A phenylalanine on a helix was the landmark of this site on a DUF4404 family protein from Chloroflexota, which served as the target for a nanobody binder.

Target sequence: MADYKTLLQQLEGDLSKLAAASLDEDSRELVEGMREDIQDVLSSEAVPGFFSQRLSFFAMEFEADHPQLTALANQVINALSNMGI

Starting nanobody: EVQLVESGGGLVQPGGSLRLSCTASGMTYEIIIMGWYRQAPGNQRELAATIDLYGRKKYADSVKGRFTISRDKNTVYLQMNSLKPEDTAVYYCHLRVLDDNLLPLHYWGQGTQVTVSS

The two are predicted to dock like this:
């Protein structure tokens, strides 16, 4: 089972590919906002208390269009939950 | 405890302007979406405007170009320009958060009356 940092690196990578595609303004803001939050977690190696809520919001917004991204986001949420976060 | 303090409603002539504000205090969770809903007599409550935690804005078609939503931390503002009689309603501040179990919680203000009449 991959740890949360490995899952976040995978998610950031997939979001980077999506950000390079043609996105509408709302989708771009959501993707770039989540990428920034992930990069902050990875660089600081500390998880802010609200990060799971942000991941859940992200997953809900992208569920219909990008089910693979939402599955990965939910895997991060599960990994954080198992750590008591 | 969560408290919402709304202000800025009132009586205005057609073509006038009002600025609504709503400040949330006592929050233990990050506010995911803040916004304004409105309800005219005999109608269902409807969205007027929302802004999410990443700054994405959503407006009802009937107010686009006339209303502007903005947010500063736990305070949300609605600048209402070129007001019409059809904008007459009670305006409710609304917050959406996710709790520790990622379940939605909704908080509503008591509402502030906006009346547009000559």
């Amino acid at each position: 089972m991959a740890d949360y940092k490995t899952l976040l690196q995978q998610l950031e990578g997939d979001l980077s590919k999506l950000a390079a595609a043609s996105l509408d303004e709302d989708s771009r803001e959501l993707v770039e906002g989540m990428r920034e939050d992930i990069q902050d977690v990875l660089s600081s190696e500390a998880v802010p208390g609200f990060f799971s809520q942000r991941l859940s919001f992200f997953a809900m917004e992208f569920e219909a269009d990008h089910p693979q991204l939402t599955a990965l986001a939910n895997q991060v949420i599960n990994a954080l939950s198992n750590m008591g976060i | 405890e969560v408290q919402l303090v709304e202000s800025g409603g009132g009586l205005v002539q057609p073509g006038g302007s009002l600025r609504l504000s709503c400040t949330a205090s006592g929050m233990t969770y990050e506010i995911i979406i803040m916004g304004w809903y409105r309800q005219a007599p005999g109608n269902q409550r409807e969205l007027a405007a929302t802004i999410d935690l990443y700054g994405r804005k959503k407006y009802a078609d009937s107010v686009k170009g006339r209303f502007t939503i903005s947010r500063d931390k736990n305070t949300v503002y609605l600048q209402m320009n070129s007001l019409k009689p059809e904008d007459t309603a009670v305006y409710y501040c609304h917050l959406r958060v996710l709790d520790d179990n990622l379940l939605p919680l909704h908080y509503w203000g008591q509402g502030t009356q906006v009346t547009v009449s000559s």

Residues were numbered sequentially along each chain, not by an antibody scheme. At the start, the binder's CDR1 and CDR2 loops gathered around that phenylalanine, target Phe57, while CDR3 lay against target Gln53 and its neighbours. Each step made one or more replacements in the best design so far, called the current lead. All structures and binding outcomes here were computed, and none was measured.

## Step 1: Ile33Leu

Ile33Leu in CDR1 weakened the modelled interaction. The isoleucine had only grazed target Phe57, and the leucine made no consistent contact with the target. Such a marginal loss did not fully explain the result, and the starting design remained the current lead.

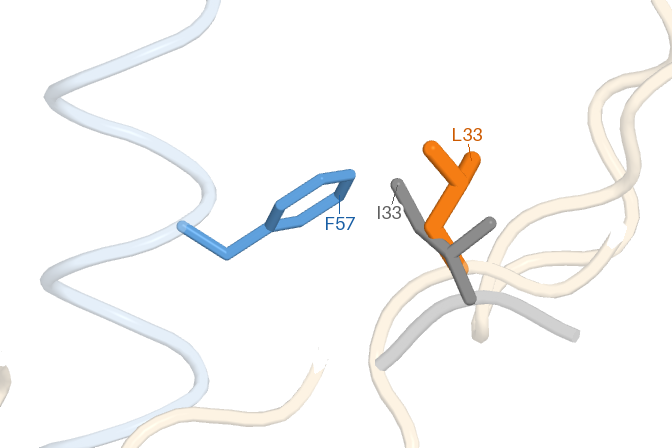
Ile33Leu beside target Phe57, with the old side chain in gray, the new one in orange and the target in blue. In every panel, a dashed line is a polar contact in that particular model; the text counts only contacts that most of the models share.

## Step 2: Ile32Leu

Ile32Leu in CDR1 strengthened the modelled interaction and was carried forward. Both side chains packed against target Phe57, while binder Glu30 lost contact with target Phe50 and binder Tyr54 with target Phe57. Leucine branches farther from the backbone and may have fitted the ring better, though the contacts showed no obvious gain.

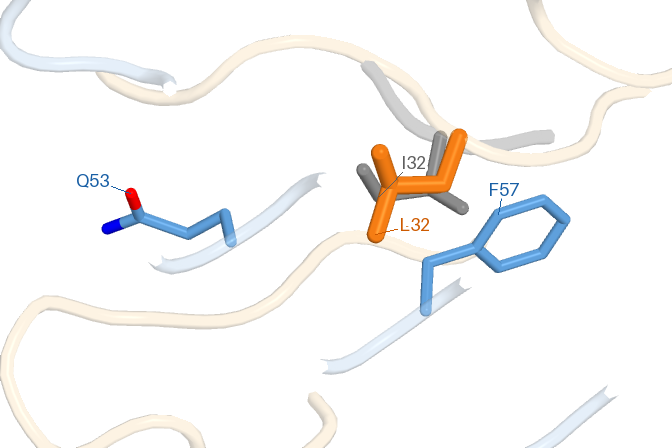
Ile32Leu with target Gln53 and Phe57.

## Step 3: Asp52Thr+Asp99Leu

Asp52Thr+Asp99Leu made binding much less likely, by the model, and was dropped. In CDR2, Asp52 had rested against target Phe57, and in CDR3, Asp99 had formed a backbone hydrogen bond with target Gln53. The variant could not be placed reliably on the target, and either replacement could have been responsible.

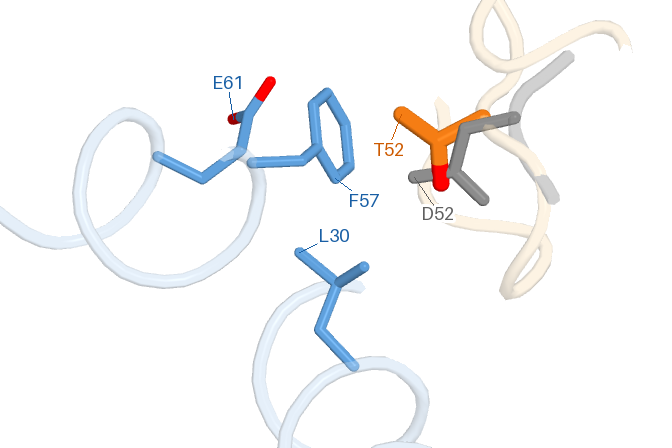
Asp52Thr with target Leu30, Phe57 and Glu61.

## Step 4: Ile33Leu+Leu53Met

Ile33Leu+Leu53Met was predicted to be helpful and became the current lead. Binder position 33 touched target Phe57 before and after, and Met53 in CDR2 kept the leucine's contacts with target Arg54 and Phe57. Nearby, binder Leu32 gained packing with target Gln53 and Arg54, and binder Tyr54 with target Met34, while binder Arg56 lost its packing against target Glu29.

Flexible methionine may have let the loops settle more closely. However, it was never tested alone, and Ile33Leu now had a different neighbour than in step 1, so the credit belonged to the pair.

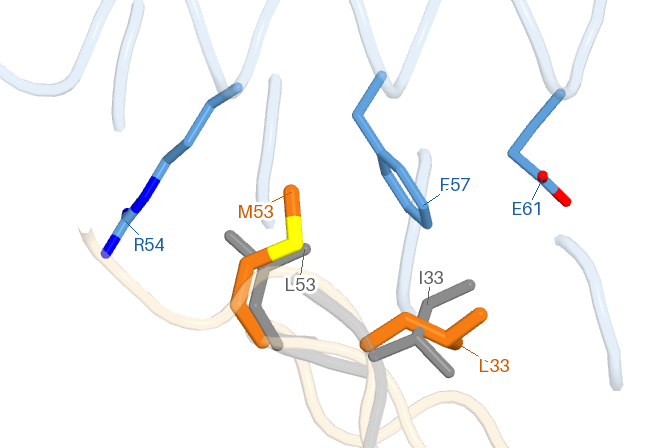
Leu53Met and Ile33Leu with target Arg54, Phe57 and Glu61.

## Step 5: Leu33Ile+Tyr54Leu

With Leu33Ile+Tyr54Leu, the modelled interaction became far weaker, and the pair was discarded. No dependable binding pose emerged. Leu33 had touched target Phe57, while Tyr54 in CDR2 had lain against target Leu30, Gly33, Met34, Asp37 and Arg54 and hydrogen-bonded to Asp37. Leucine lacks tyrosine's flat ring and hydroxyl, making it the likelier cause, though the reversion at position 33 may have contributed.

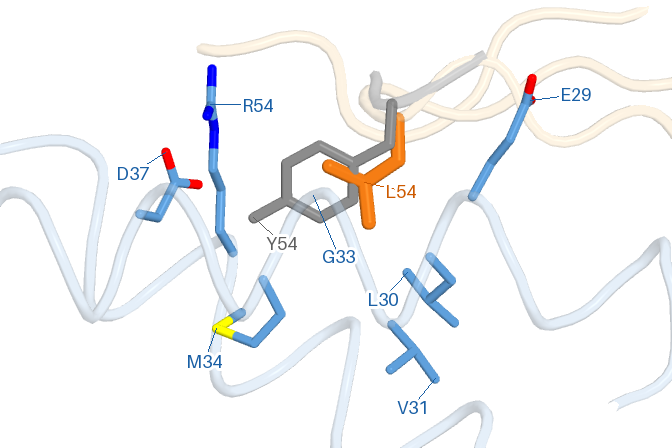
Tyr54Leu laid onto the earlier design's pose, near target Leu30, Gly33, Met34, Asp37 and Arg54.

## Step 6: Arg56Ser

Arg56Ser in CDR2 was predicted to be harmless but no improvement, so arginine stayed. It had packed against target Asp26, Leu30 and Glu61 and formed a salt bridge with Glu61. Serine gave up the bridge, kept a backbone hydrogen bond with target Glu29, packed against Glu29 and Leu30, and hydrogen-bonded to the backbone of Asp26. These short-range contacts may have offset the lost charge pair.

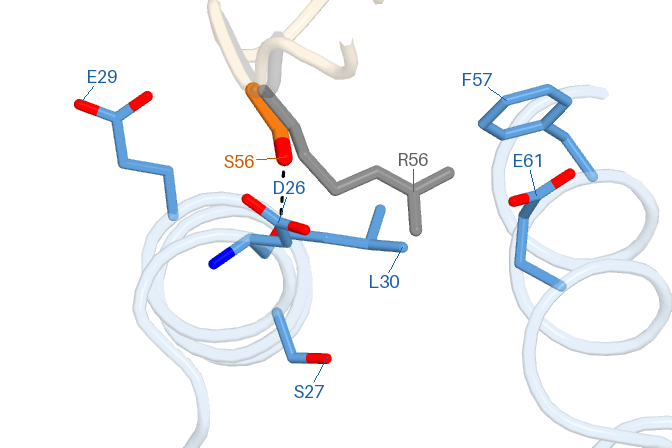
Arg56Ser with target Asp26, Glu29, Leu30 and Glu61.

## Step 7: Lys57Tyr

The model judged Lys57Tyr in CDR2 much less likely to bind, and it was set aside. Lysine had only brushed target Asp26, yet the variant had no credible pose. The contacts did not explain this, though a positive charge may have suited the acidic target surface nearby.

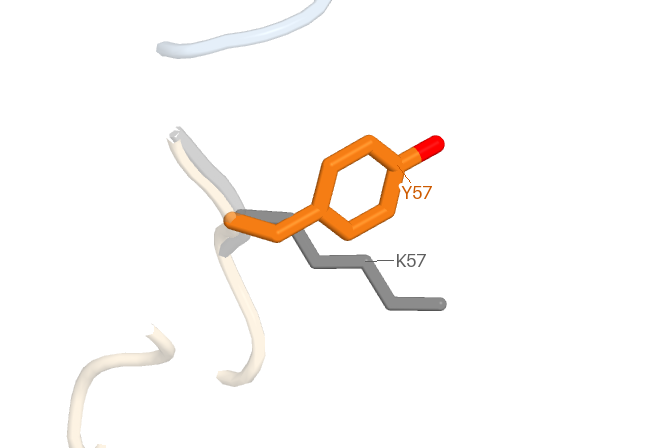
Lys57Tyr laid onto the earlier design's pose, with no target residue close enough to be drawn.

## Step 8: Tyr54Asn+Lys57Phe

Tyr54Asn+Lys57Phe was predicted to be very harmful and was not kept. The model could not settle on a complex. Asparagine can hydrogen-bond, but was probably too short to cover target Leu30 and Met34 and reach Asp37 as tyrosine had. Phenylalanine also replaced the lysine near target Asp26, and since an aromatic there had already fared badly alone, the causes could not be separated.

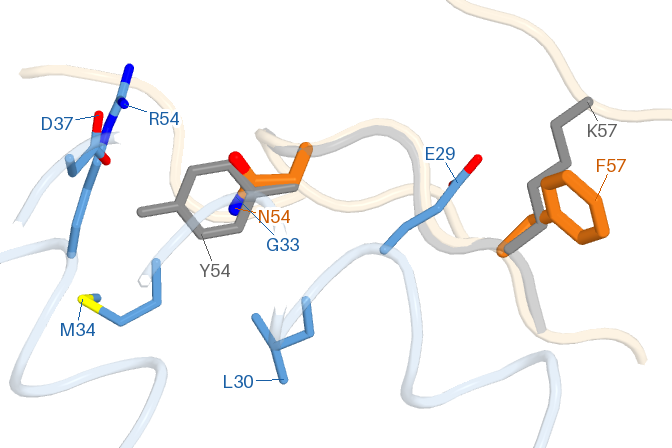
Tyr54Asn and Lys57Phe laid onto the earlier design's pose, near target Leu30, Gly33, Met34 and Asp37.

## Step 9: Asp99Glu

Asp99Glu greatly weakened the modelled interaction, leaving the current lead unchanged. The charge was conserved and the side chain only slightly longer, but the pose became uncertain. Because the aspartate's link to target Gln53 was a backbone hydrogen bond, its short side chain may have mattered for shaping CDR3. That would also fit step 3.

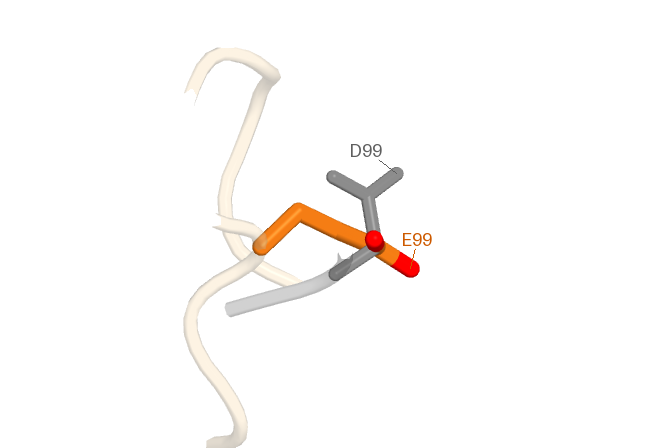
Asp99Glu, with no target residue close enough to be drawn.

## Step 10: Leu32Glu+Arg96Tyr

Binding was far less likely, by the model, after Leu32Glu+Arg96Tyr, which was rejected. Leu32 had packed against target Gln53, Arg54 and Phe57, while Arg96 in CDR3 had touched target Phe57 and formed a salt bridge with target Glu61. No trustworthy pose remained. Burying a carboxylate against the ring would plausibly be costly, but neither replacement was tested alone.

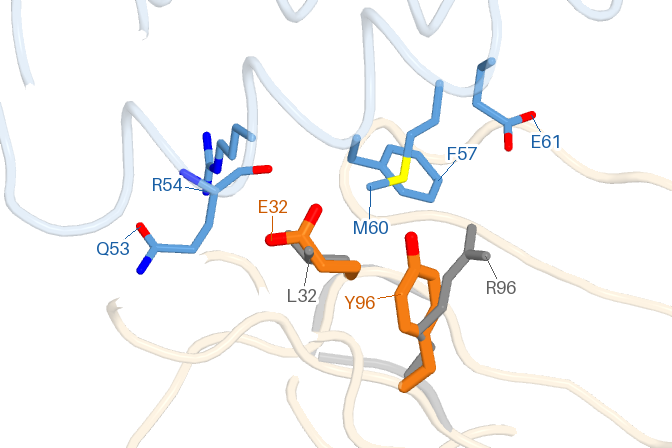
Arg96Tyr and Leu32Glu laid onto the earlier design's pose, near target Gln53, Arg54, Phe57 and Glu61.

## Step 11: Tyr54Val+Leu98Tyr

Tyr54Val+Leu98Tyr sharply weakened the modelled interaction and went no further. The binding arrangement was unresolved. Valine could offer neither tyrosine's broad surface nor its hydrogen bond to target Asp37. In CDR3, a bulky ring may also have crowded the space that Leu98 had filled against target Gln53, Ser56 and Met60.

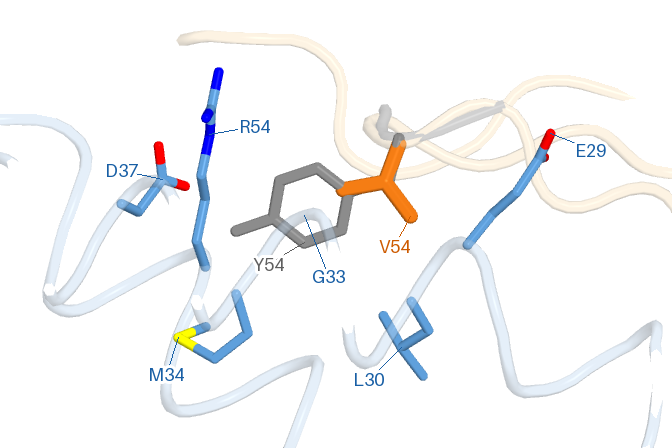
Tyr54Val laid onto the earlier design's pose, near target Leu30, Gly33, Met34 and Asp37.

## Step 12: Tyr29Lys+Met53Lys

The prediction for Tyr29Lys+Met53Lys was strongly harmful, so both original residues stayed. Tyr29 in CDR1 had made only glancing contact with target Gln53, whereas Met53 had packed against target Arg54 and Phe57. The variant lacked a reliable pose. Lysine at position 53 may have put a positive charge beside the arginine, although losing Tyr29 could also have disturbed its loop.

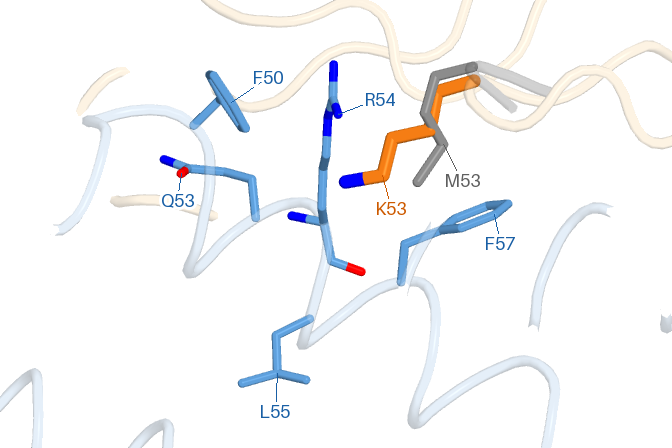
Met53Lys laid onto the earlier design's pose, near target Phe50, Gln53, Arg54 and Phe57.

## Step 13: Tyr54Glu

Tyr54Glu left the nanobody much less likely to bind, by the model, and was abandoned. No convincing complex formed. Glutamate removed the ring that had covered target Leu30, Gly33 and Met34, and would have brought a negative charge toward target Asp37. This lone replacement supported the inference that losing the tyrosine had also hurt the earlier pairs.

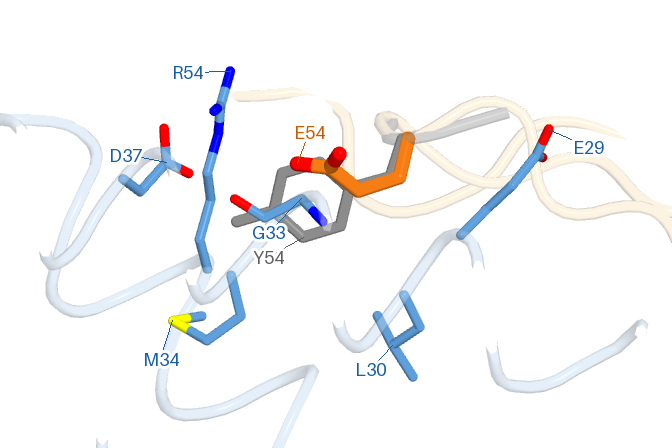
Tyr54Glu laid onto the earlier design's pose, near target Leu30, Gly33, Met34 and Asp37.

## Step 14: Leu32Phe+Met53Ile

Leu32Phe+Met53Ile was predicted to do substantial harm and was not adopted. Both original residues had packed against target Arg54 and Phe57, with Leu32 also touching target Gln53. The replacements were hydrophobic too, but the model could not place the variant with confidence. A larger ring, a stiffer branched chain, or both may have spoiled a close fit.

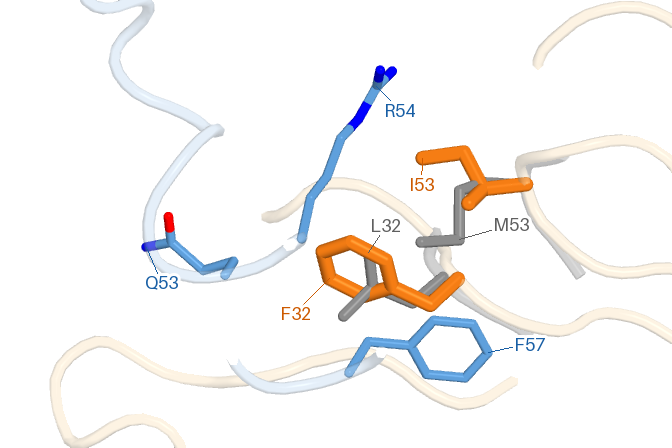
Leu32Phe and Met53Ile with target Gln53, Arg54 and Phe57.

## Step 15: Arg96Phe

Arg96Phe made the modelled interaction stronger, and this variant took over as the current lead. Phenylalanine kept the contact with target Phe57 while giving up the salt bridge to target Glu61. A nonpolar ring probably suited its aromatic neighbour enough to outweigh that loss. This also suggested that the missing bridge alone had not caused the result in step 10.

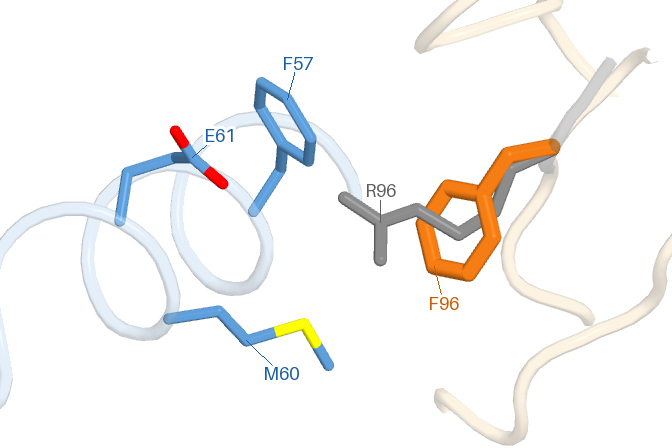
Arg96Phe with target Phe57, Met60 and Glu61.

## Step 16: Glu30Ile

Glu30Ile in CDR1 was predicted to be highly harmful, and glutamate was retained. It had packed against target Arg54 and formed a salt bridge with it. Isoleucine could not pair with that charge, and the pose was no longer well defined, suggesting that this bridge helped position the nanobody.

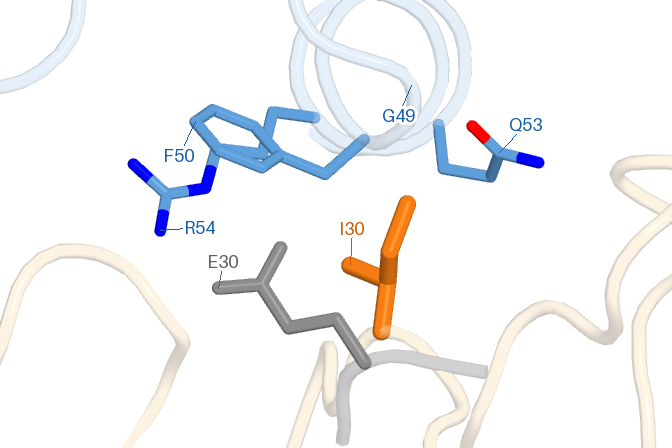
Glu30Ile laid onto the earlier design's pose, near target Phe50, Gln53 and Arg54.

## Step 17: Leu32Met+Leu98Asp

The modelled interaction was much weaker with Leu32Met+Leu98Asp, and the pair was left behind. Met32 preserved the contacts with target Gln53, Arg54 and Phe57. Asp98 still touched target Gln53 but lost Ser56 and Met60. This pointed to the short, charged aspartate as a poor substitute for leucine, without ruling out a cost from methionine.

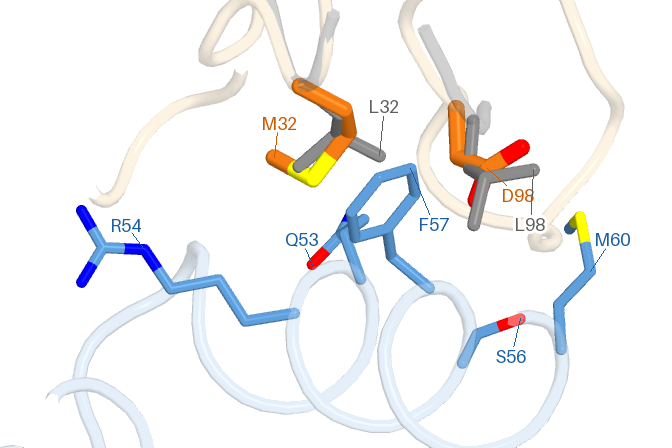
Leu32Met and Leu98Asp with target Gln53, Arg54, Ser56, Phe57 and Met60.

## Step 18: Asp52Pro

Asp52Pro greatly reduced the modelled likelihood of binding and was discarded. Proline still touched target Phe57, but binder Leu32 lost target Gln53, binder Met53 lost target Phe57, and binder Tyr54 lost target Met34. Aspartate may have supported a CDR2 shape that proline, and perhaps threonine earlier, could not maintain.

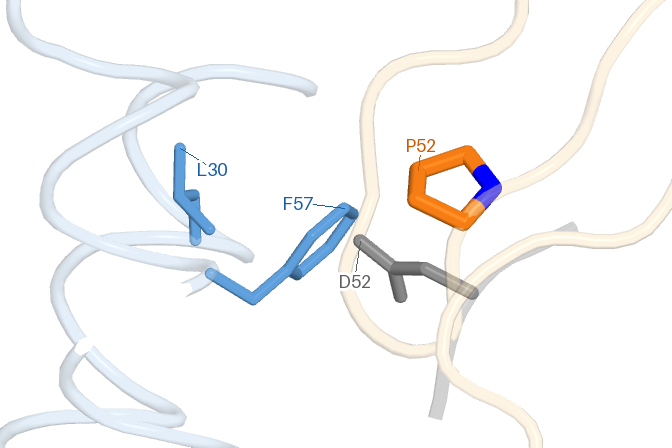
Asp52Pro with target Leu30 and Phe57.

## Step 19: Lys58Ser

Lys58Ser in CDR2 left the modelled interaction about the same, and the current lead stood. Lysine had formed a salt bridge with target Glu61, whereas serine made no lasting target contact. The bridge apparently added little, perhaps because binder Arg56 could pair with the same glutamate.

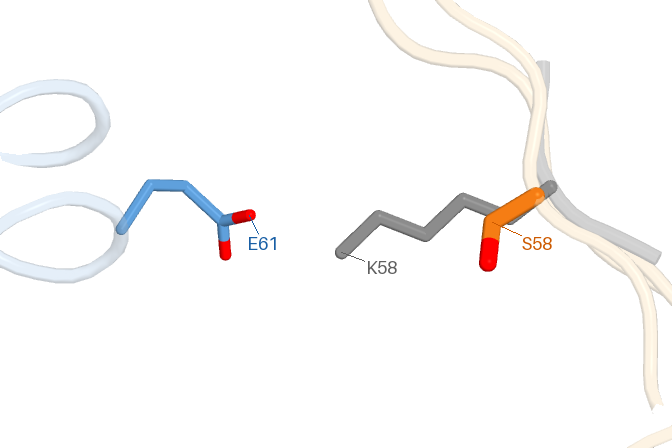
Lys58Ser with target Glu61.

## The resulting design

The best design overall carried Ile32Leu+Ile33Leu+Leu53Met+Arg96Phe. Its interface was predicted with confidence, and its modelled interaction was far stronger than that of the starting nanobody.

Final sequence: EVQLVESGGGLVQPGGSLRLSCTASGMTYEILLMGWYRQAPGNQRELAATIDMYGRKKYADSVKGRFTISRDKNTVYLQMNSLKPEDTAVYYCHLFVLDDNLLPLHYWGQGTQVTVSS

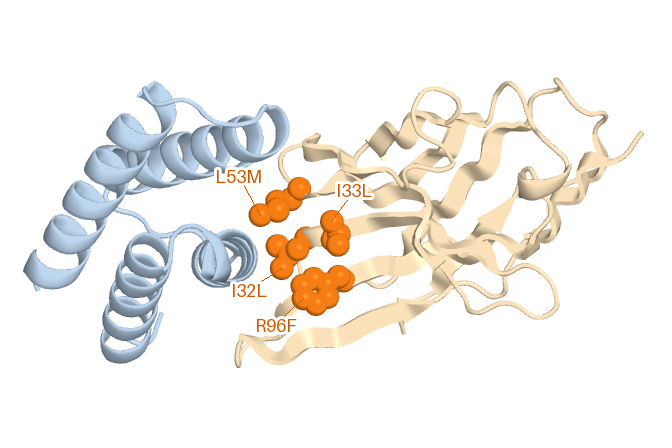
The whole final complex, with the target in pale blue, the binder in pale orange and the side chains that differ from the start as orange spheres.

## What the target wanted

The predictions favored closely fitted nonpolar side chains around target Phe57: leucine at binder position 32, phenylalanine at 96, and Leu33 together with Met53. They also favored keeping binder Tyr54 across target Leu30, Gly33 and Met34 with its hydrogen bond to Asp37, binder Glu30 paired with target Arg54, and probably binder Leu98 against target Met60. Binder Asp52, Asp99 and Lys57 were best left alone, although their direct contacts were modest.

Salt bridges to target Glu61 were individually dispensable in the model, with serine tolerated at binder position 56 or 58. The changes to avoid were removing the binder's Tyr54 ring or Glu30 charge and putting proline at position 52. On the less certain evidence of paired replacements, the predictions also disfavored new charges at binder positions 32, 53 and 98, and bulkier or stiffer side chains in their place.